The target is a MIP18 family-like domain-containing protein from Pseudomonadota.

Target sequence: MTLNANQLNFSQLNIDEQRIYSALQLVIDPEIGENLIDLGLIYGIQIQDNIAKVTFTMTSQACPMSEMVIENIHDAVNQTLADNMVLELDLVWEPAWEPELMSAQAKQRLGWD

Starting minibinder sequence: HLTRAEHRFLWPVRRALFARFHEEHMRLIERIRRATGAGDSPEFRRFARRLFYRRVRVFHRRERRFIAGLRAEILAAQ

Backbone model:
Amino acid sequence: MTLNANQLNFSQLNIDEQRIYSALQLVIDPEIGENLIDLGLIYGIQIQDNIAKVTFTMTSQACPMSEMVIENIHDAVNQTLADNMVLELDLVWEPAWEPELMSAQAKQRLGWD
Amino acid sequence: HLTRAEHRFLWPVRRALFARFHEEHMRLIERIRRATGAGDSPEFRRFARRLFYRRVRVFHRRERRFIAGLRAEILAAQ
């Protein structure tokens, strides 16, 4: 049940889940200025039946940009979904995000290496 | 390389800088709303969103430079 970005593996995703993954690479966290995949904010992508579920978190519960990020996720991911698909966004706070979940490239760009 | 404690210090600094930027941006938006009489129209919200993205890019360039300088000072003190 407990997932984080370390559990998300692009090669294990099916083609539709990979499209969602790629869309999320284009969504920027405006507080940090990096995309959600590189930040390690996406904990899971799952398709079951006609429901696409994206499990994600934020860098903190006090982030003032949460509504903007959620709207941007919704917009970006819905553009990749077939007409009969329903998007479910699951914002979680456990496990808590930490900067070590960032990709090597994002860590380098932010000076976290 | 920085220690875990040093990284923990820098991340709250990053968040504080953004919080100040965001507060200043919202004050700017409110001043523009009053000066133009625009109200809370969809057109004004789109303008505000575009202005936010333009300004936040400048903020991130400056913020990354500031954080890099602070990181360098911490490393030099080791």

All structures are models, and all effects on binding are predicted from them rather than measured.

## Variant 1

The starting design is the first template, meaning the best design so far. In p.Arg8Glu + p.Tyr53Glu, glutamates replace binder Arg8 (helix 1), which grazes target Trp112, and Tyr53 (helix 2), which hydrogen-bonds to target Asn72. With this pair, the binder is predicted to end up binding far worse. No reliable pose emerges, and the template stays. Losing the Asn72 bond may contribute.

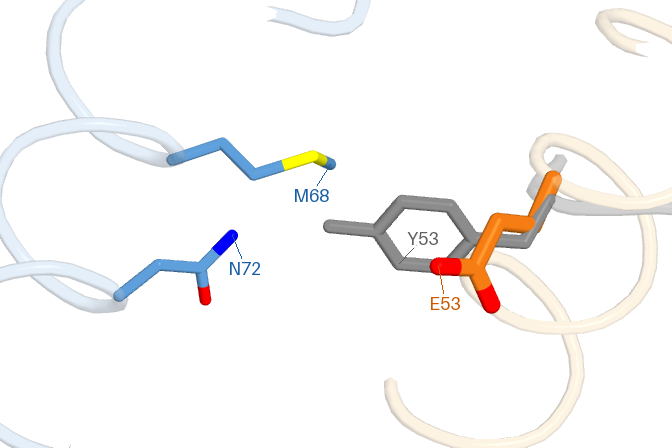
Binder p.Tyr53Glu on the template's pose beside target Met68 and Asn72, with the old side chain gray, the new one orange and target residues blue. Here and below, any dashes link polar atoms that lie close in one sampled model; the text goes by what most predictions agree on, which may be fewer bonds.

## Variant 2

In helix 1, p.His7Phe + p.Phe18Arg replaces His7, which rests against target Trp112, and Phe18, which covers target Pro30, Glu31 and Met65. The predicted outcome is a greatly destabilized complex. The binder cannot be placed with confidence. Arginine may suit the largely nonpolar patch poorly, although neither replacement is isolated.

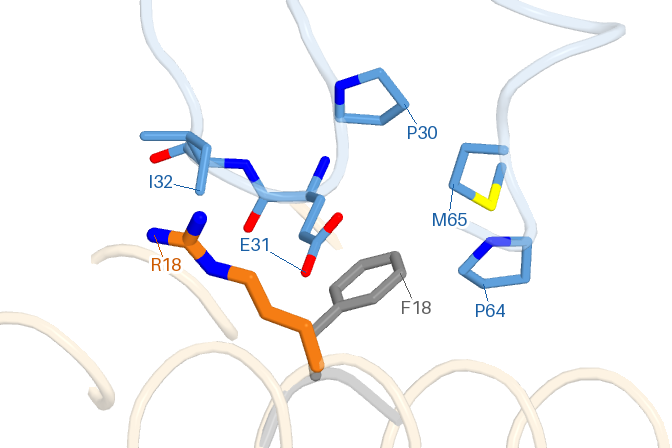
Binder p.Phe18Arg on the template's pose, with target Pro30, Glu31 and Met65.

## Variant 3

Alone, p.Tyr53Glu removes the tyrosine that bonds to target Asn72. This variant is a weaker predicted binder than the template. Its pose is uncertain, but glutamate is shorter and may miss Asn72 while bringing negative charge toward target Glu71.

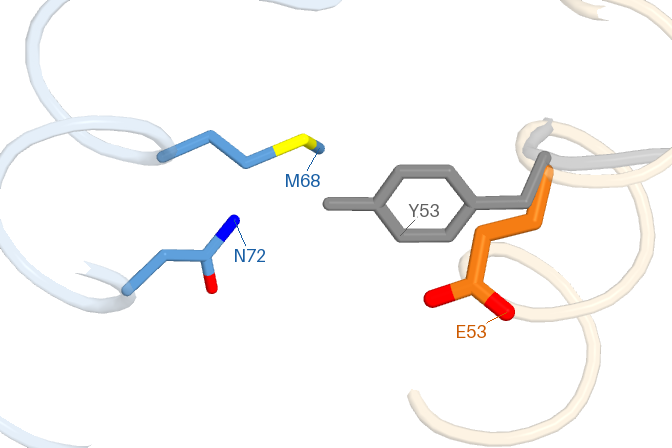
Binder p.Tyr53Glu overlaid on the template's pose, near target Met68 and Asn72.

## Variant 4

The pair p.Arg15Tyr + p.Phe52Ser alters Arg15 (helix 1), which brushes target Glu31, Thr59 and Ser60, and Phe52 (helix 2), which sits against target Pro30, Met65 and Met68. Per the model, it probably impairs recognition severely. No dependable pose results. Serine is likely too small and polar to cover that hydrophobic surface, though Tyr15 may share the blame.

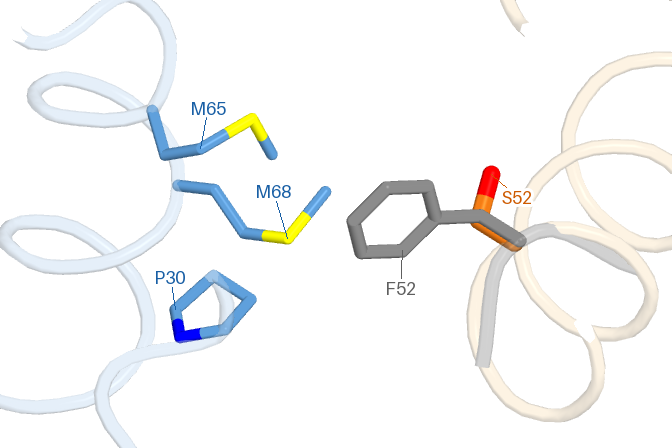
Binder p.Phe52Ser on the template's pose, with target Pro30, Met65 and Met68.

## Variant 5

In helix 2, p.Arg49His replaces an arginine that forms a salt bridge with target Glu71 and a hydrogen bond with target Asn72. The binder with this replacement is predicted to underperform the template. Its contacts are uncertain, but histidine, being shorter and mostly neutral, probably cannot maintain the salt bridge.

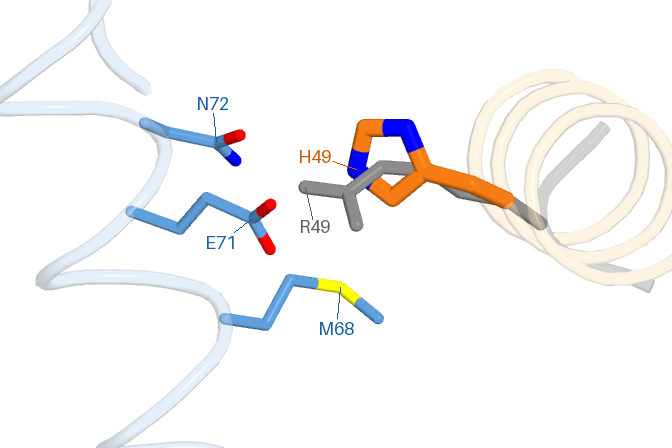
Binder p.Arg49His beside target Met68, Glu71 and Asn72.

## Variant 6

In p.Arg49Val + p.Phe52Ser, small residues replace the arginine paired with target Glu71 and Asn72 and the ring lying on target Pro30, Met65 and Met68. As for this combination, the binder ends up with far worse predicted binding. It has no reliable placement, plausibly because helix 2 gives up both charge pairing and hydrophobic packing.

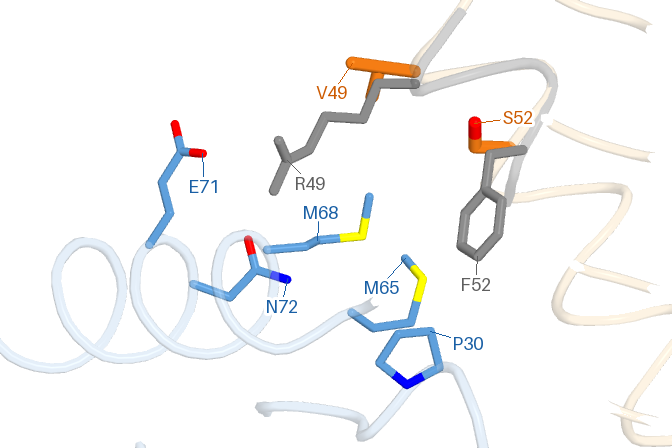
Binder p.Arg49Val + p.Phe52Ser on the template's pose, with target Pro30, Met65, Met68, Glu71 and Asn72.

## Variant 7

The pair p.Phe18Ile + p.Arg64Tyr changes Phe18, which covers target Pro30, Glu31 and Met65, and Arg64 (helix 2), which bonds to the target backbone at Ile32 and Gly33 and forms a salt bridge with target Glu34. The computed outcome is strong destabilization of the complex. The pose is unresolved. Tyrosine cannot supply the positive charge, and isoleucine lacks the flat ring, so either could be responsible.

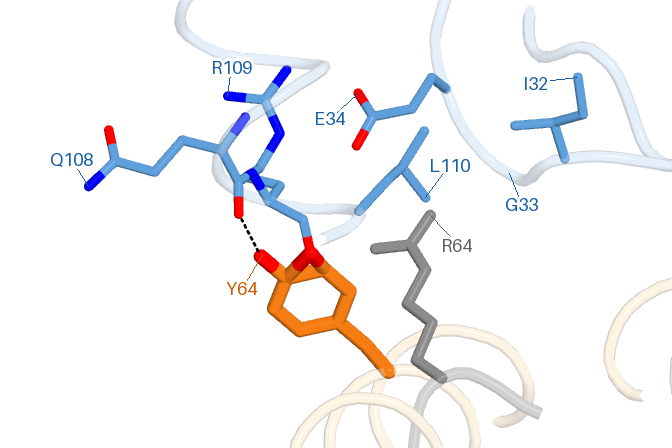
Binder p.Arg64Tyr near target Ile32, Gly33, Glu34 and Arg109.

## Variant 8

In helix 2, p.His60Ser + p.Arg64His replaces His60, which lies against a target loop and bonds to its backbone at Pro30, Ile32 and Gly33, and Arg64, which holds the same loop at Ile32, Gly33 and Glu34. This variant is a much weaker predicted binder than the template. No trustworthy pose is obtained, and the shorter side chains may simply fail to reach the loop.

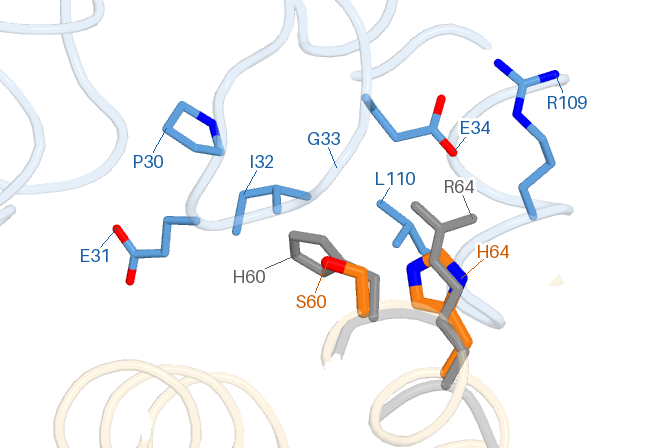
Binder p.His60Ser + p.Arg64His on the template's pose, with target Pro30 through Glu34.

## Variant 9

In helix 1, p.Arg14Met + p.Phe18Val alters Arg14, which leans on target Leu110 and bonds to its backbone, and Phe18, the partner of target Pro30, Glu31 and Met65. According to the model, recognition probably suffers greatly. New contacts cannot be assigned. Methionine's side chain donates no hydrogen bond and valine covers less surface, and both losses could matter.

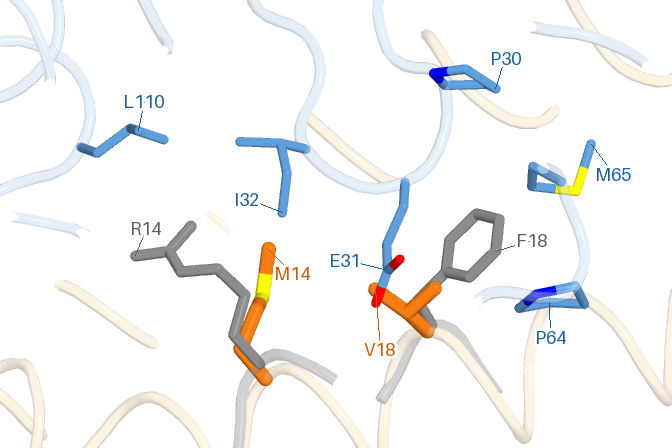
Binder p.Arg14Met + p.Phe18Val on the template's pose, with target Pro30, Glu31, Met65 and Leu110.

## Variant 10

The replacement p.Arg49Tyr puts an aromatic ring where arginine engages target Glu71 and Asn72. This binder is predicted to underperform the template by a wide margin. It has no dependable pose. Together with the histidine result, this suggests that the site needs a long, positive side chain and that hydrogen-bonding ability alone is insufficient.

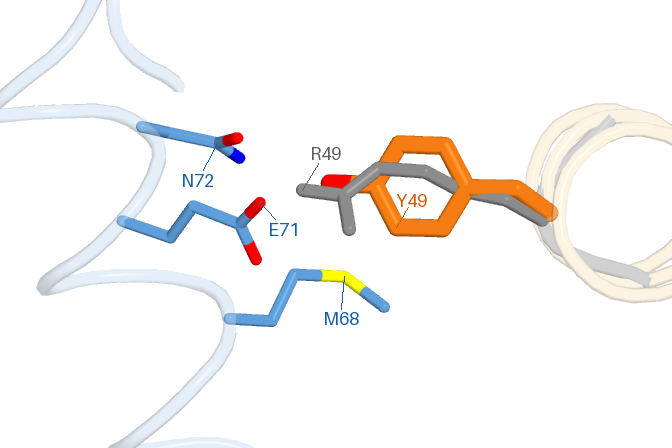
Binder p.Arg49Tyr on the template's pose, with target Met68, Glu71 and Asn72.

## Variant 11

The pair p.His7Leu + p.His60Lys replaces the histidine resting on target Trp112 and the one bonded to the target backbone at Pro30, Ile32 and Gly33. Here the binder ends up binding far worse in the prediction. Its placement is uncertain. A flexible lysine may not reproduce the ring's fit against the loop, but the pair does not separate the two effects.

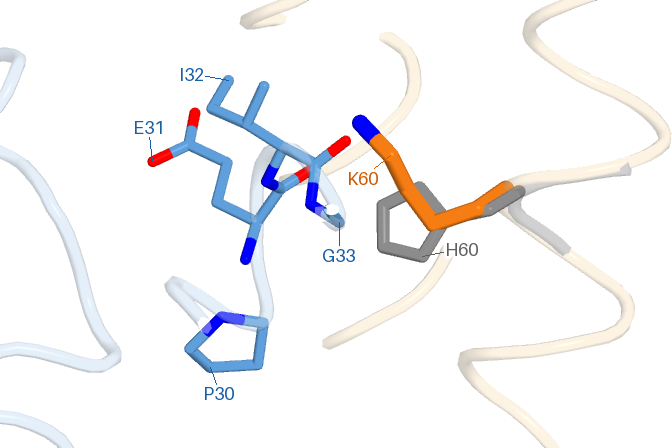
Binder p.His60Lys on the template's pose, with target Pro30 through Gly33.

## Variant 12

In p.Arg15Leu + p.Leu51Glu, the outgoing Arg15 only skims target Glu31, Thr59 and Ser60, while Leu51 (helix 2) has no consistent target contact. The predicted outcome is a more stable complex. Leu15 settles against target Glu31, and Glu51 makes no lasting contact. Closer packing at position 15 or a more polar surface at 51 could account for the gain. Both replacements enter the template.

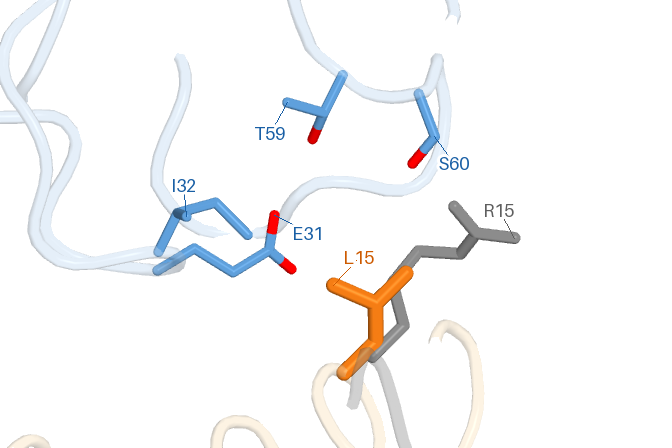
Binder p.Arg15Leu beside target Glu31, Ile32, Thr59 and Ser60.

## Variant 13

In helix 1, p.Arg4Pro + p.Arg14Pro replaces Arg4, salt-bridged to target Glu100, and Arg14, bonded to the backbone of target Leu110. The variant is expected to be a weaker binder than the template.

Neither proline holds a steady contact, and binder His60 loses its bond to target Ile32. Binder Arg49 gains a salt bridge to target Asp75, and binder Tyr53 and Val56 now meet target Pro30. These gains apparently fail to offset the lost contacts and proline's tendency to disrupt helices.

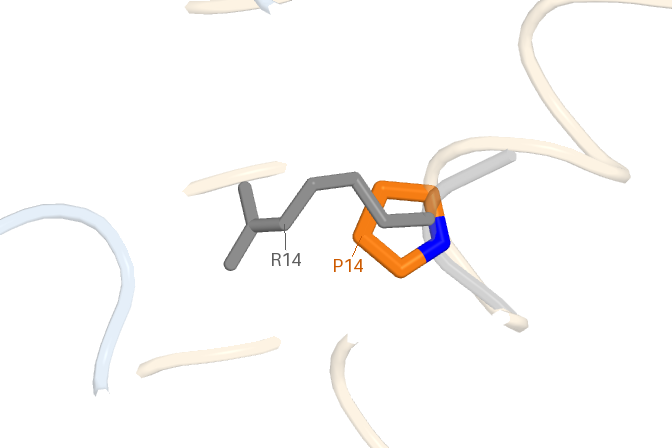
Binder p.Arg14Pro, with the old binder laid onto the new pose and no target residue near enough to draw.

## Variant 14

On the updated template, p.Arg49Tyr again replaces the partner of target Glu71 and Asn72. Per the model, it probably causes a large loss of recognition. No reliable pose is found, which suggests that Leu15 and Glu51 do not relieve the need for the arginine's charge and reach.

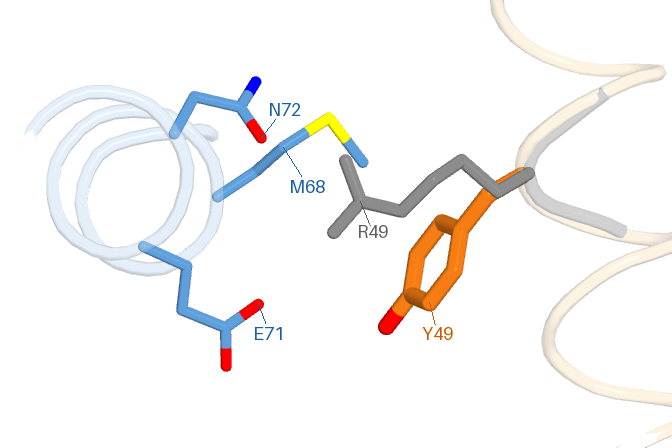
Binder p.Arg49Tyr overlaid on the template's pose, near target Met68, Glu71 and Asn72.

## Variant 15

Alone, p.Arg8Glu reverses the charge of a residue in marginal contact with target Trp112. The binder with this replacement is predicted to outbind the template, and takes its place. Glu8 still only grazes Trp112, so the contacts do not explain the gain. The effect may depend on context, since on the starting design p.Arg8Glu + p.Tyr53Glu fares worse than p.Tyr53Glu alone.

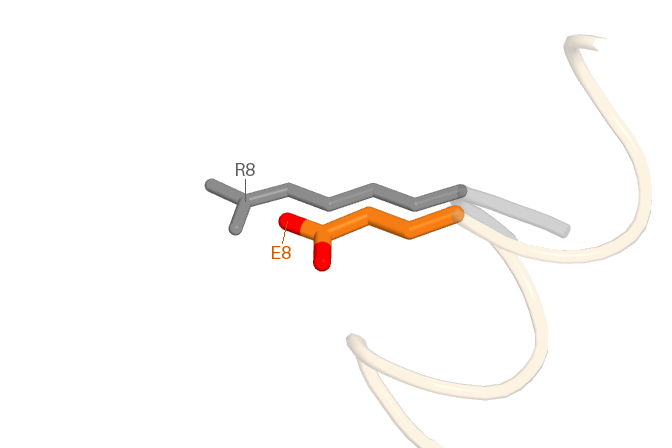
Binder p.Arg8Glu, with no target residue near enough to draw.

## Variant 16

In helix 1, p.Trp11Phe changes the aromatic side chain nestled among target Ile32, Trp97, Pro99, Met102, Leu110 and Trp112. With phenylalanine, the binder is predicted to end up binding far worse. The pose is unreliable. The smaller ring probably underfills a hydrophobic pocket that accommodates the whole indole.

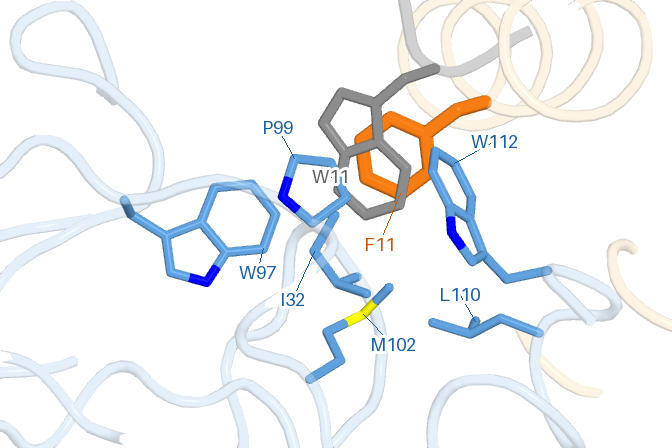
Binder p.Trp11Phe among target Ile32, Trp97, Pro99, Met102, Leu110 and Trp112.

## Variant 17

Also in helix 1, p.His7Leu + p.Glu24Arg replaces His7, which rests on target Trp112, and Glu24, which has no persistent target contact. The modelled outcome is stabilization of the complex, and both replacements are carried forward.

Leu7 keeps the Trp112 contact, while Arg24 finds no steady partner. Elsewhere, binder Leu2 gains a backbone-to-backbone hydrogen bond with target Asp113, binder Arg4 meets target Trp112, and binder Arg71 lies against target Asp113. Leucine may help seat this end of the target chain, although a charge effect from Arg24 cannot be excluded. Its acceptance here points to Lys60 as the likelier liability in variant 11.

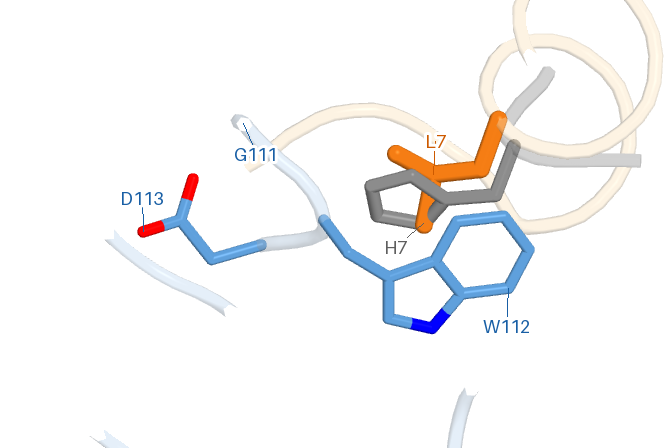
Binder p.His7Leu beside target Gly111, Trp112 and Asp113.

## Variant 18

The adjacent replacements p.Arg14Leu + p.Leu15Pro alter the arginine bonded to target Leu110 and the leucine resting on target Glu31. This variant is a far weaker predicted binder than the template. It cannot be placed reliably. Leucine's side chain cannot make the hydrogen bond, and proline may distort helix 1.

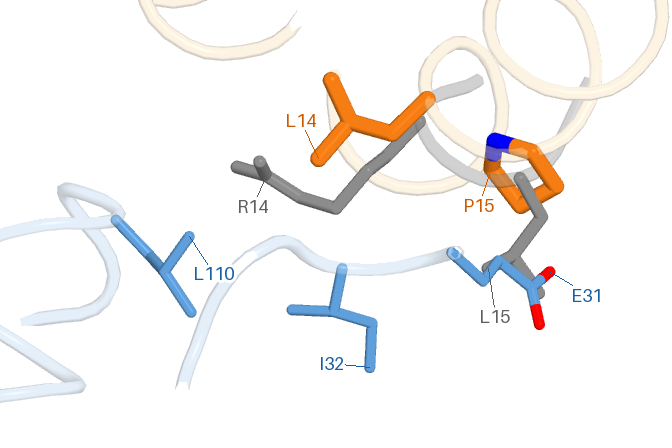
Binder p.Arg14Leu + p.Leu15Pro near target Glu31, Ile32 and Leu110.

## Variant 19

The pair p.Leu2Lys + p.Arg14Gln changes Leu2, a loop residue whose backbone bonds to that of target Asp113, and Arg14, the partner of target Leu110. In the model, it probably impairs recognition severely. No dependable pose results. Because lysine could in principle keep a backbone bond, glutamine's shorter reach and missing charge are the more plausible cause, though this is not isolated.

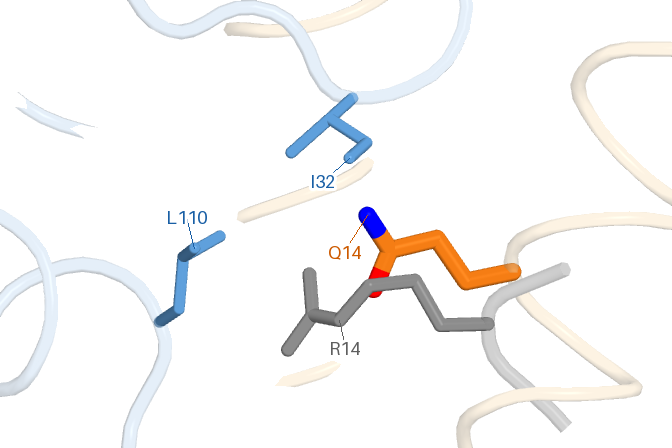
Binder p.Arg14Gln beside target Ile32 and Leu110.

## Final design

The best design is variant 17, which carries p.His7Leu + p.Arg8Glu + p.Arg15Leu + p.Glu24Arg + p.Leu51Glu. It is predicted to bind far better than the starting design, and its interface is modelled with confidence.

Final sequence: HLTRAELEFLWPVRLALFARFHERHMRLIERIRRATGAGDSPEFRRFARREFYRRVRVFHRRERRFIAGLRAEILAAQ

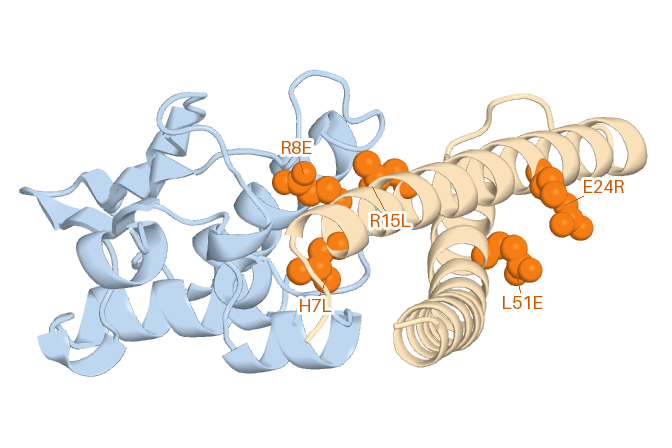
The final complex, with the target pale blue, the binder pale orange and side chains that differ from the start as orange spheres.

## What the target wants

The predictions favor large aromatic side chains at the hydrophobic center of the interface. Binder Trp11 fills the pocket around target Ile32, Trp97 and Met102, where even phenylalanine falls far short. Binder Phe18 and Phe52 cover the patch around target Pro30 and Met65, although the evidence for them comes only from paired replacements.

Around this center, the predictions favor polar side chains with the reach to meet their partners: Arg49 for target Glu71 and Asn72, and Tyr53 for target Asn72. Paired replacements also support keeping Arg14, His60 and Arg64, which hydrogen-bond to the backbone of the target.

There is more latitude at binder positions 7 and 15, where leucine features in improved pairs, and at 8, where glutamate helps in the later template. The predictions argue against shrinking the central aromatics or making them polar, removing the positive charge facing target Glu71 or Glu34, placing glutamate at 53, and introducing proline into helix 1.